Mutating a minibinder against a Paenibacillus protein

The target is the protein annotated as a hemoblobin-interacting domain-containing protein from Paenibacillus sp. USDA918EY, possibly just one domain of it.

Target sequence: ATAPNADTVRITFTDDAAWRDNITGVYLNGNSAPIHSSRVNRSTAGMIEINLSGASLKPGTHQFLIKAEGYADAVVTIEVPVPLSAPNLTGTAPNADTVRITFYDDAAWRDNITGVYQDGNSVPIHSSRVNRSTAGMIEINLSGASLKPGTHQFLIKAEGYEDVTVLIIMDR

Starting binder: SLTAAEEQMFRTIVQHFRAGGRPALDPFLREQMSPRLARELERLLAGATDEAAMRRAFREFLRRVDEASQ

All structures and binding effects described here were computed, and none was observed in an experiment.

The first variant carried the binder mutations E6S, Q32N and F61M. Glu6 had rested on the target's Leu167, Gln32 had hydrogen-bonded to its Gly91 backbone, and Phe61 had packed against its Ile169. This variant was judged likely to bind much less avidly than the starting design. Asn32 found a hydrogen bond to target Thr90, but Ser6 and Met61 only grazed their partners, and binder Met9 left Ile169. Despite some new contacts elsewhere, thinner cover over those two hydrophobic residues probably cost binding.

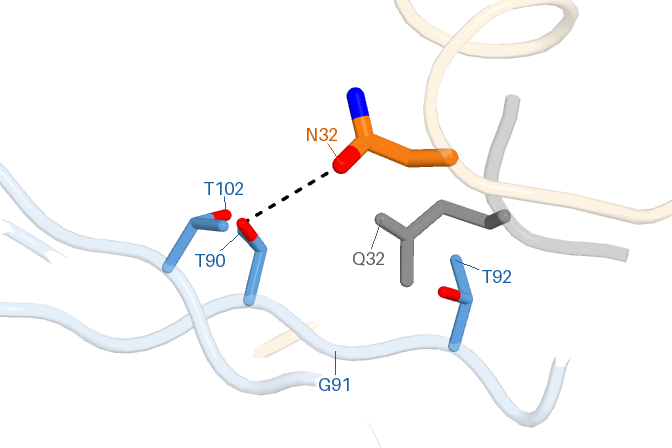
Q32N near target Thr90, Gly91 and Thr92, with the old side chain in gray, the new one in orange and target residues in blue. The close-ups each come from a single predicted structure, whose polar contacts are dashed; the description keeps to bonds found in a majority of the models.

Next, again from the starting design, came A5L and S69F. Ala5, in helix 1, had sat against the target's Gln153, Val166 and Leu167, with a backbone hydrogen bond to Thr165. Ser69, in helix 4, had touched target Pro149 and hydrogen-bonded to its backbone. Binding-wise, the variant was predicted to be severely impaired. No reliable complex emerged, so crowding by the two larger side chains is only a guess.

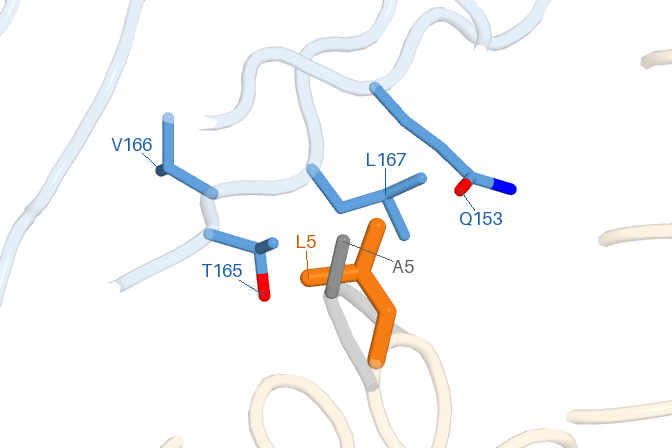
A5L beside target Gln153, Thr165, Val166 and Leu167.

T3S, R36S and D66E changed three polar contacts. Thr3 had hydrogen-bonded to target Gln153, Arg36 had formed a salt bridge with target Asp171, and Asp66 had hydrogen-bonded to target Thr151. The modelled complex held together less tightly than the starting one. Ser3 barely reached Gln153, Ser36 offered Asp171 a neutral hydrogen bond, and Glu66 had no lasting contact. Any of these losses could have contributed.

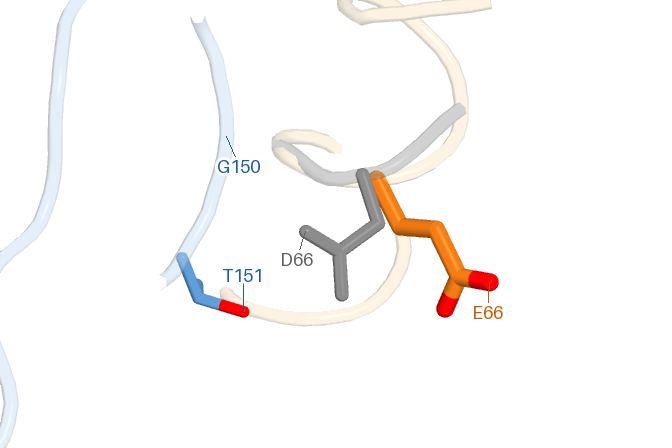
D66E near target Gly150 and Thr151.

F61Y and S69N altered the helix 4 residues lying on the target's Ile169 and Pro149, respectively. The pair seemed, in the prediction, to hurt binding badly, and the binder could not be placed with confidence. Tyrosine adds a hydroxyl that may be awkward in a hydrophobic spot, though the longer Asn69 could equally have been responsible.

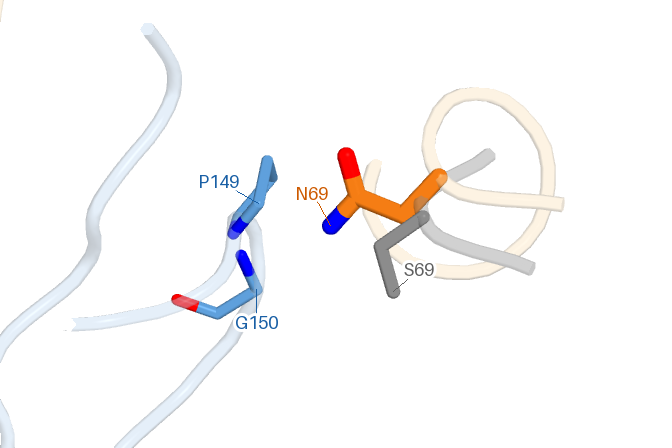
S69N beside target Pro149 and Gly150.

E31D and L37N followed. Glu31 had only brushed target Thr92, while Leu37, in helix 3, had packed against target Asp171. The variant was expected to bind less avidly than the starting design. Asp31 remained peripheral and Asn37 hydrogen-bonded to Asp171, but Arg36 lost its salt bridge and binder Val65 came off target Ile169. The new hydrogen bond, and another from Ser69, apparently did not repay those losses.

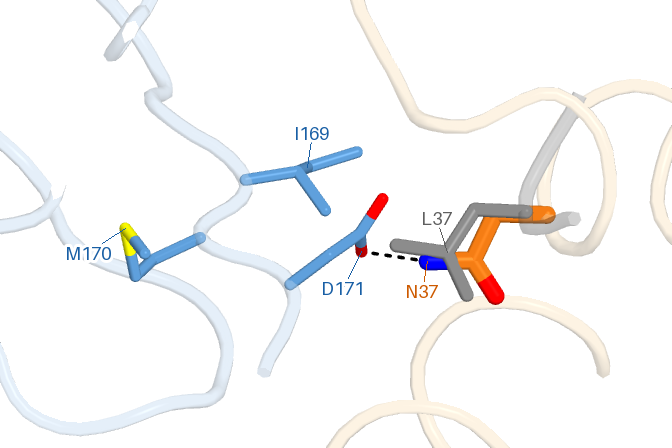
L37N near target Ile169, Met170 and Asp171.

M9R, R36K and D66H replaced the methionine covering target Leu167 and Ile169, the arginine paired with Asp171, and the aspartate bonded to Thr151. Predicted binding was heavily impaired, with no dependable pose. Putting a charge on a hydrophobic patch makes Arg9 a natural suspect, but its effect cannot be separated from the other two.

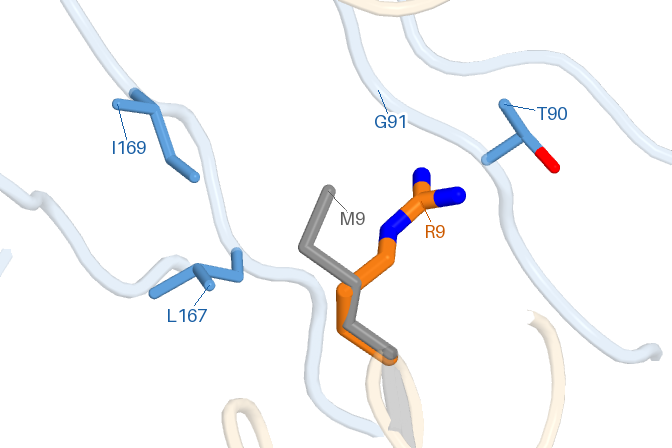
M9R laid onto the earlier design's pose, near target Leu167 and Ile169.

Q8F and L62F changed two marginal residues. Gln8 had skimmed the target's Asn88 and Thr165, and Leu62 its Thr151, Leu167 and Ile169. The complex was computed to be far less tight than the starting one, and its arrangement was uncertain. Light contact need not mean spare room, and the rings may have crowded the interface or disturbed the binder's own helices.

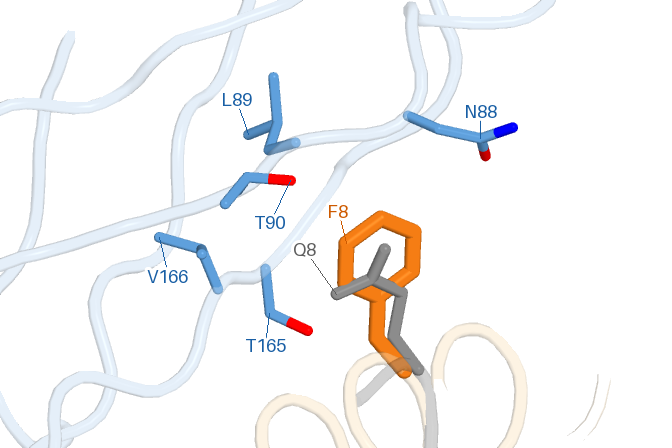
Q8F laid onto the earlier design's pose, near target Asn88, Thr90 and Thr165.

Another variant combined R36Q, F61A and L62F, changing the partner of target Asp171, the ring on target Ile169 and the lightly engaged leucine next to that ring. Together these appeared very harmful to predicted binding. No trustworthy pose resulted. Presumably a phenylalanine one position along, pointing a different way from the helix, could not replace Phe61, and glutamine could not supply the missing charge.

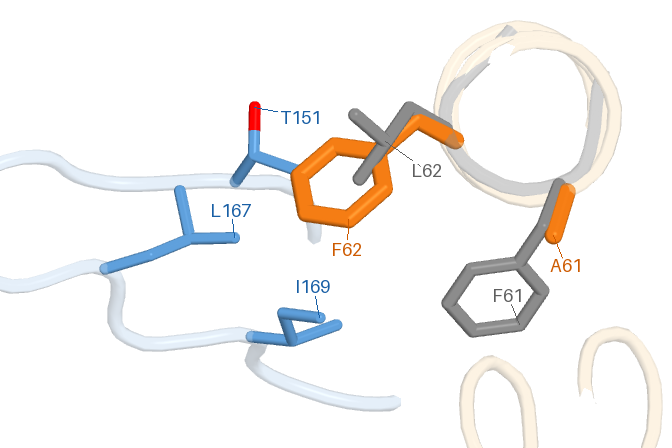
L62F and F61A laid onto the earlier design's pose, with target Thr151, Leu167 and Ile169.

F58Y and F61N involved two helix 4 phenylalanines, the first just reaching target Leu167 and the second lying on Ile169. This variant was likely, by the calculation, to bind far less avidly than the starting design. It had no well-defined position on the target. Both mutations add polarity to what is probably a hydrophobic cluster shared by the binder's core and the interface.

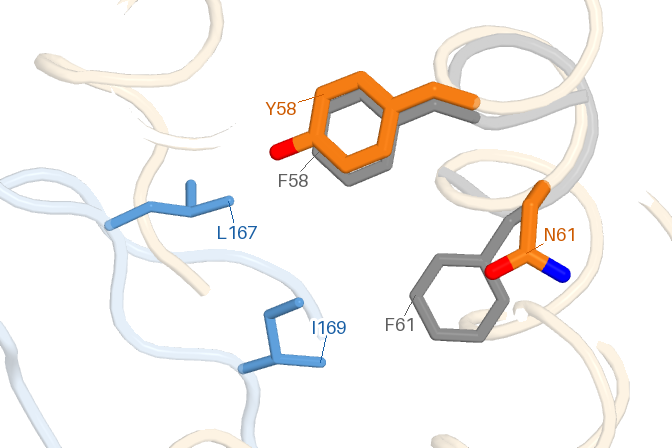
F61N and F58Y laid onto the earlier design's pose, near target Leu167 and Ile169.

A5N and M9K changed neighboring turns of helix 1, where Ala5 and Met9 both lay on the target's Leu167. Binding-wise, the prediction was a steep decline. The placement was again unreliable, but an amide and a charged amine would be expected to suit this nonpolar surface poorly, since burying them means stripping away water.

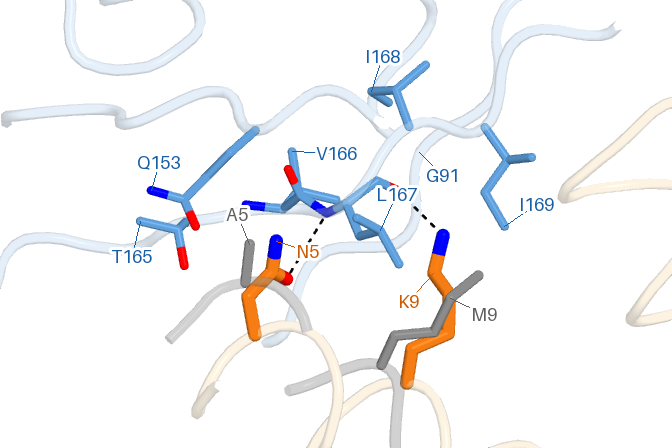
A5N and M9K beside target Gln153, Val166, Leu167 and Ile169.

Then came Q8N, Q32V and D66E. Gln8 had lightly touched target Asn88 and Thr165, while Gln32 and Asp66 had hydrogen-bonded to target Gly91 and Thr151, respectively. The modelled complex was tighter than the starting one, and this became the best design so far, with all three mutations carried forward. Val32 packed on target Thr92, Asn8 stayed marginal, and Glu66 made no stable contact. Valine against a threonine's methyl group is a plausible source of the gain, though it was not tested alone. The Asp66 hydrogen bonds were evidently dispensable in this combination.

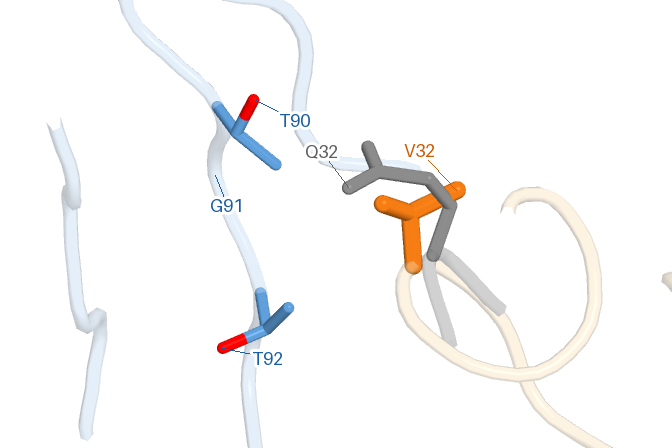
Q32V near target Thr90, Gly91 and Thr92.

On that new background, F28N, R36G and S69T were tried. Phe28 had grazed target Thr90, Arg36 still paired with Asp171, and Ser69 rested on Pro149. The set seemed to damage predicted binding greatly, leaving no credible pose. Glycine removes the charge and tends to loosen a helix, while losing Phe28 may have weakened the fold, so little can be concluded about Thr69.

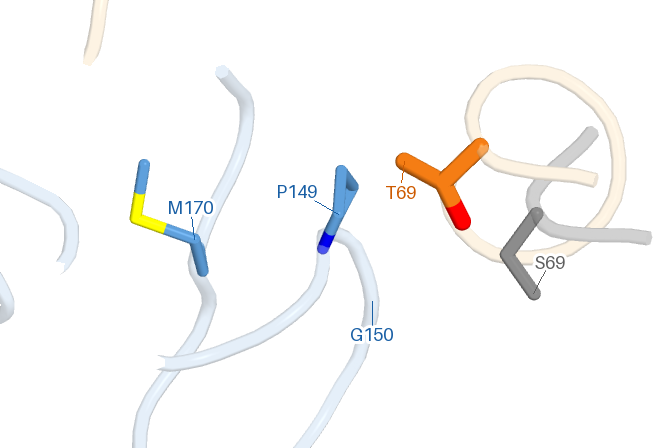
S69T beside target Pro149, Gly150 and Met170.

M9Q, F58N and A68G came next. Met9 had spanned target Leu167 and Ile169, Phe58 had brushed Leu167, and Ala68 had no consistent partner. The variant was predicted to bind much less avidly than the best design so far. Gln9 kept Leu167 but lost Ile169, Asn58 lost touch with the target, and Gly68 barely met target Arg172. Binder Glu66 gained hydrogen bonds to target Thr151, which apparently could not offset the loss of hydrophobic side chains.

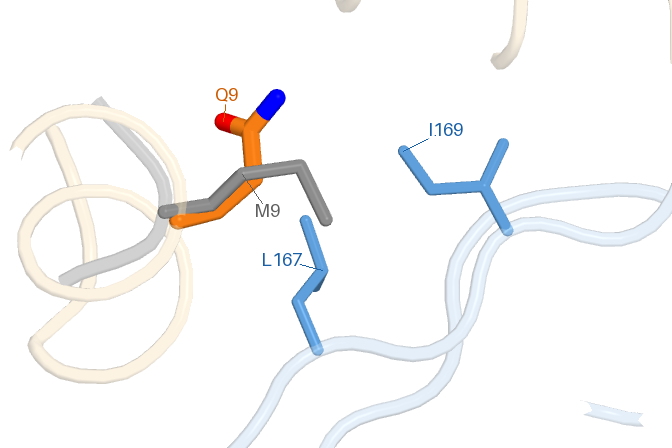
M9Q near target Leu167 and Ile169.

A5E, E6P and M9R replaced three helix 1 residues that all packed on the target's Leu167. In terms of computed binding, the variant was greatly impaired, and no convincing complex formed. Two charges facing a hydrophobic strand and a proline liable to distort the helix were each plausible causes.

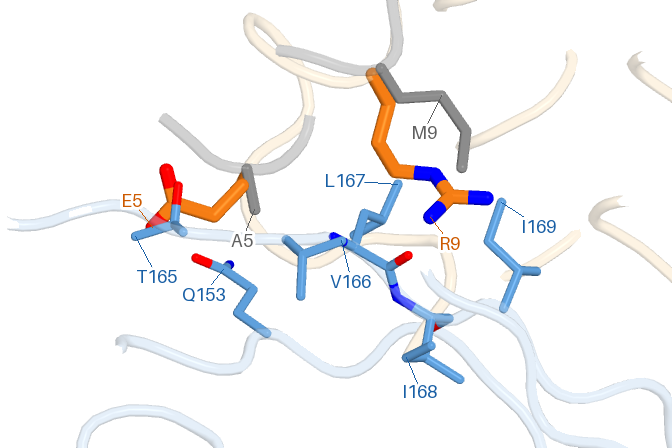
A5E and M9R laid onto the earlier design's pose, near target Gln153, Leu167 and Ile169.

R36K and A68G changed the arginine bridging to target Asp171 and an alanine with no regular target contact. The predicted complex was far less tight than that of the best design so far. Lys36 hardly reached Asp171, and Gly68 made no lasting contact. Positive charge alone may not replace arginine's reach and forked hydrogen bonding, although the glycine could also have destabilized helix 4.

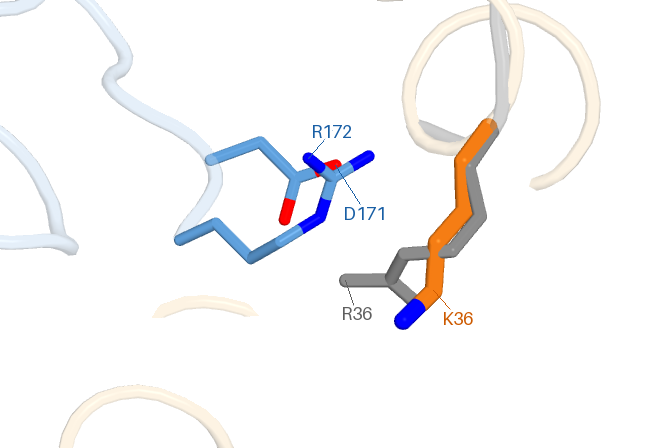
R36K near target Asp171 and Arg172.

V32N and R36S replaced the valine on target Thr92 and, again, the arginine paired with Asp171. The two seemed to reduce modelled binding sharply. Asn32 only skimmed the target's Thr90, Gly91, Thr92 and Thr102, while Ser36 hydrogen-bonded to Asp171. Binder Leu37 picked up target Ile169, but giving up both a packed contact and a salt bridge probably outweighed that.

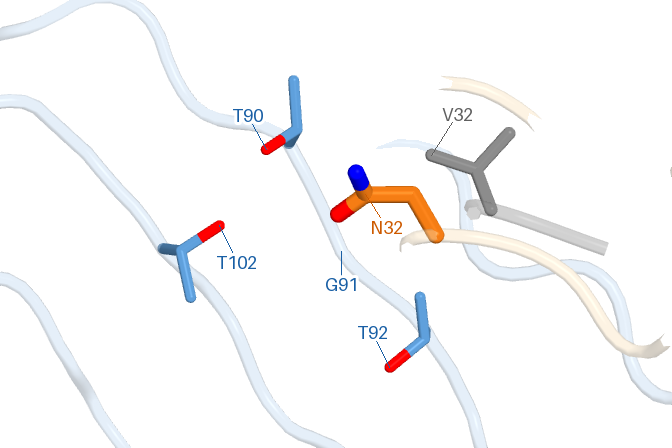
V32N near target Thr90, Gly91, Thr92 and Thr102.

T12N and Q15N changed two helix 1 residues that had made no sustained contact with the target. This variant was expected to bind more avidly than the best design so far and took its place, so both mutations were kept. Asn12 hydrogen-bonded to target Asn88 and to the backbone of Leu89, and the binder's Ala4 backbone gained a hydrogen bond to target Thr165. Asn15 remained unengaged. An amide matching a polar loop without displacing existing contacts makes Asn12 the likelier contributor, though the two were never separated.

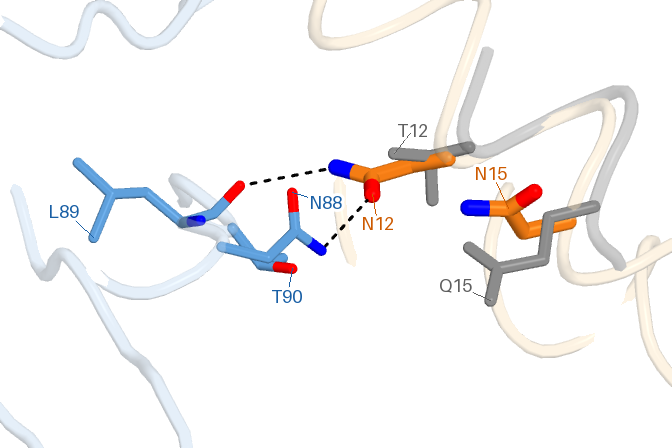
T12N and Q15N near target Asn88, Leu89 and Thr90.

A5Q, S34R and F58I were made on that design. Ala5 had sat against target Gln153 and Leu167, Ser34 had hydrogen-bonded to Asp171 from a binder loop, and Phe58 had just touched Leu167. Binding-wise, the variant was predicted to be much worse, and it lacked a reliable pose. Gln5 may have been too large for its site, and Arg34 may have been crowded or repelled by target Arg172.

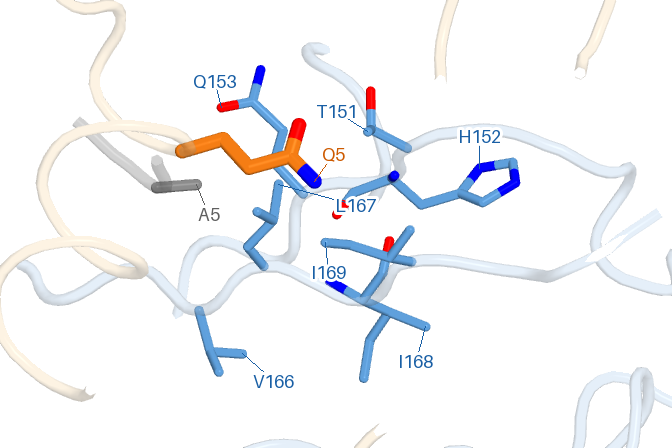
A5Q laid onto the earlier design's pose, near target Gln153, Val166 and Leu167.

The best design overall therefore carried Q8N, T12N, Q15N, Q32V and D66E. It was predicted to bind far better than the starting design, with a confidently modelled interface.

Final binder: SLTAAEENMFRNIVNHFRAGGRPALDPFLREVMSPRLARELERLLAGATDEAAMRRAFREFLRRVEEASQ

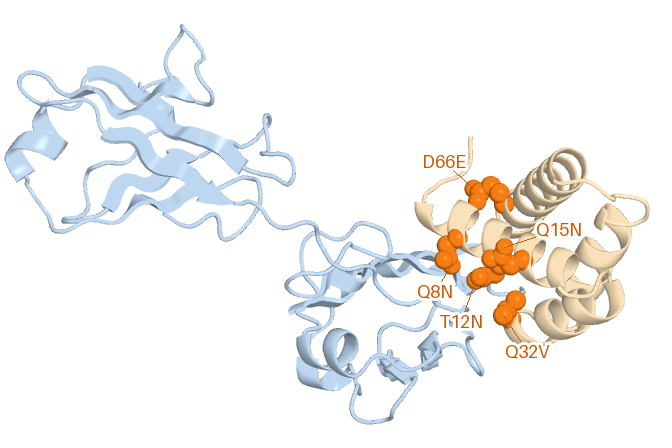
The whole final complex, with the target in pale blue, the binder in pale orange and the side chains that differ from the start as orange spheres.

Since every variant changed several residues, what this target wants has to be read from patterns. The predictions favor hydrophobic cover over its Leu167 and Ile169, supplied by the binder's Met9, Phe61 and Val65, with a small Ala5 and the side chain of Glu6 lying close against Leu167. Helix 1 also makes backbone hydrogen bonds to target Thr165. At target Asp171, they favor arginine at binder position 36, flanked by a hydrogen-bonding Ser34 and a packing Leu37. Around the edges, the favored design has valine at 32 on target Thr92, asparagine at 12 for the Asn88 and Leu89 loop, and small residues at 68 and 69 against target Arg172 and Pro149.

The predictions argue against larger side chains at binder positions 5 and 69, polar or charged ones at 9, and replacing Arg36, Phe58 or Phe61. They also discourage new aromatic rings at 8 and 62, and glycine or proline in the helices. Extra hydrogen bonds looked worthwhile when the hydrophobic packing and the salt bridge stayed intact.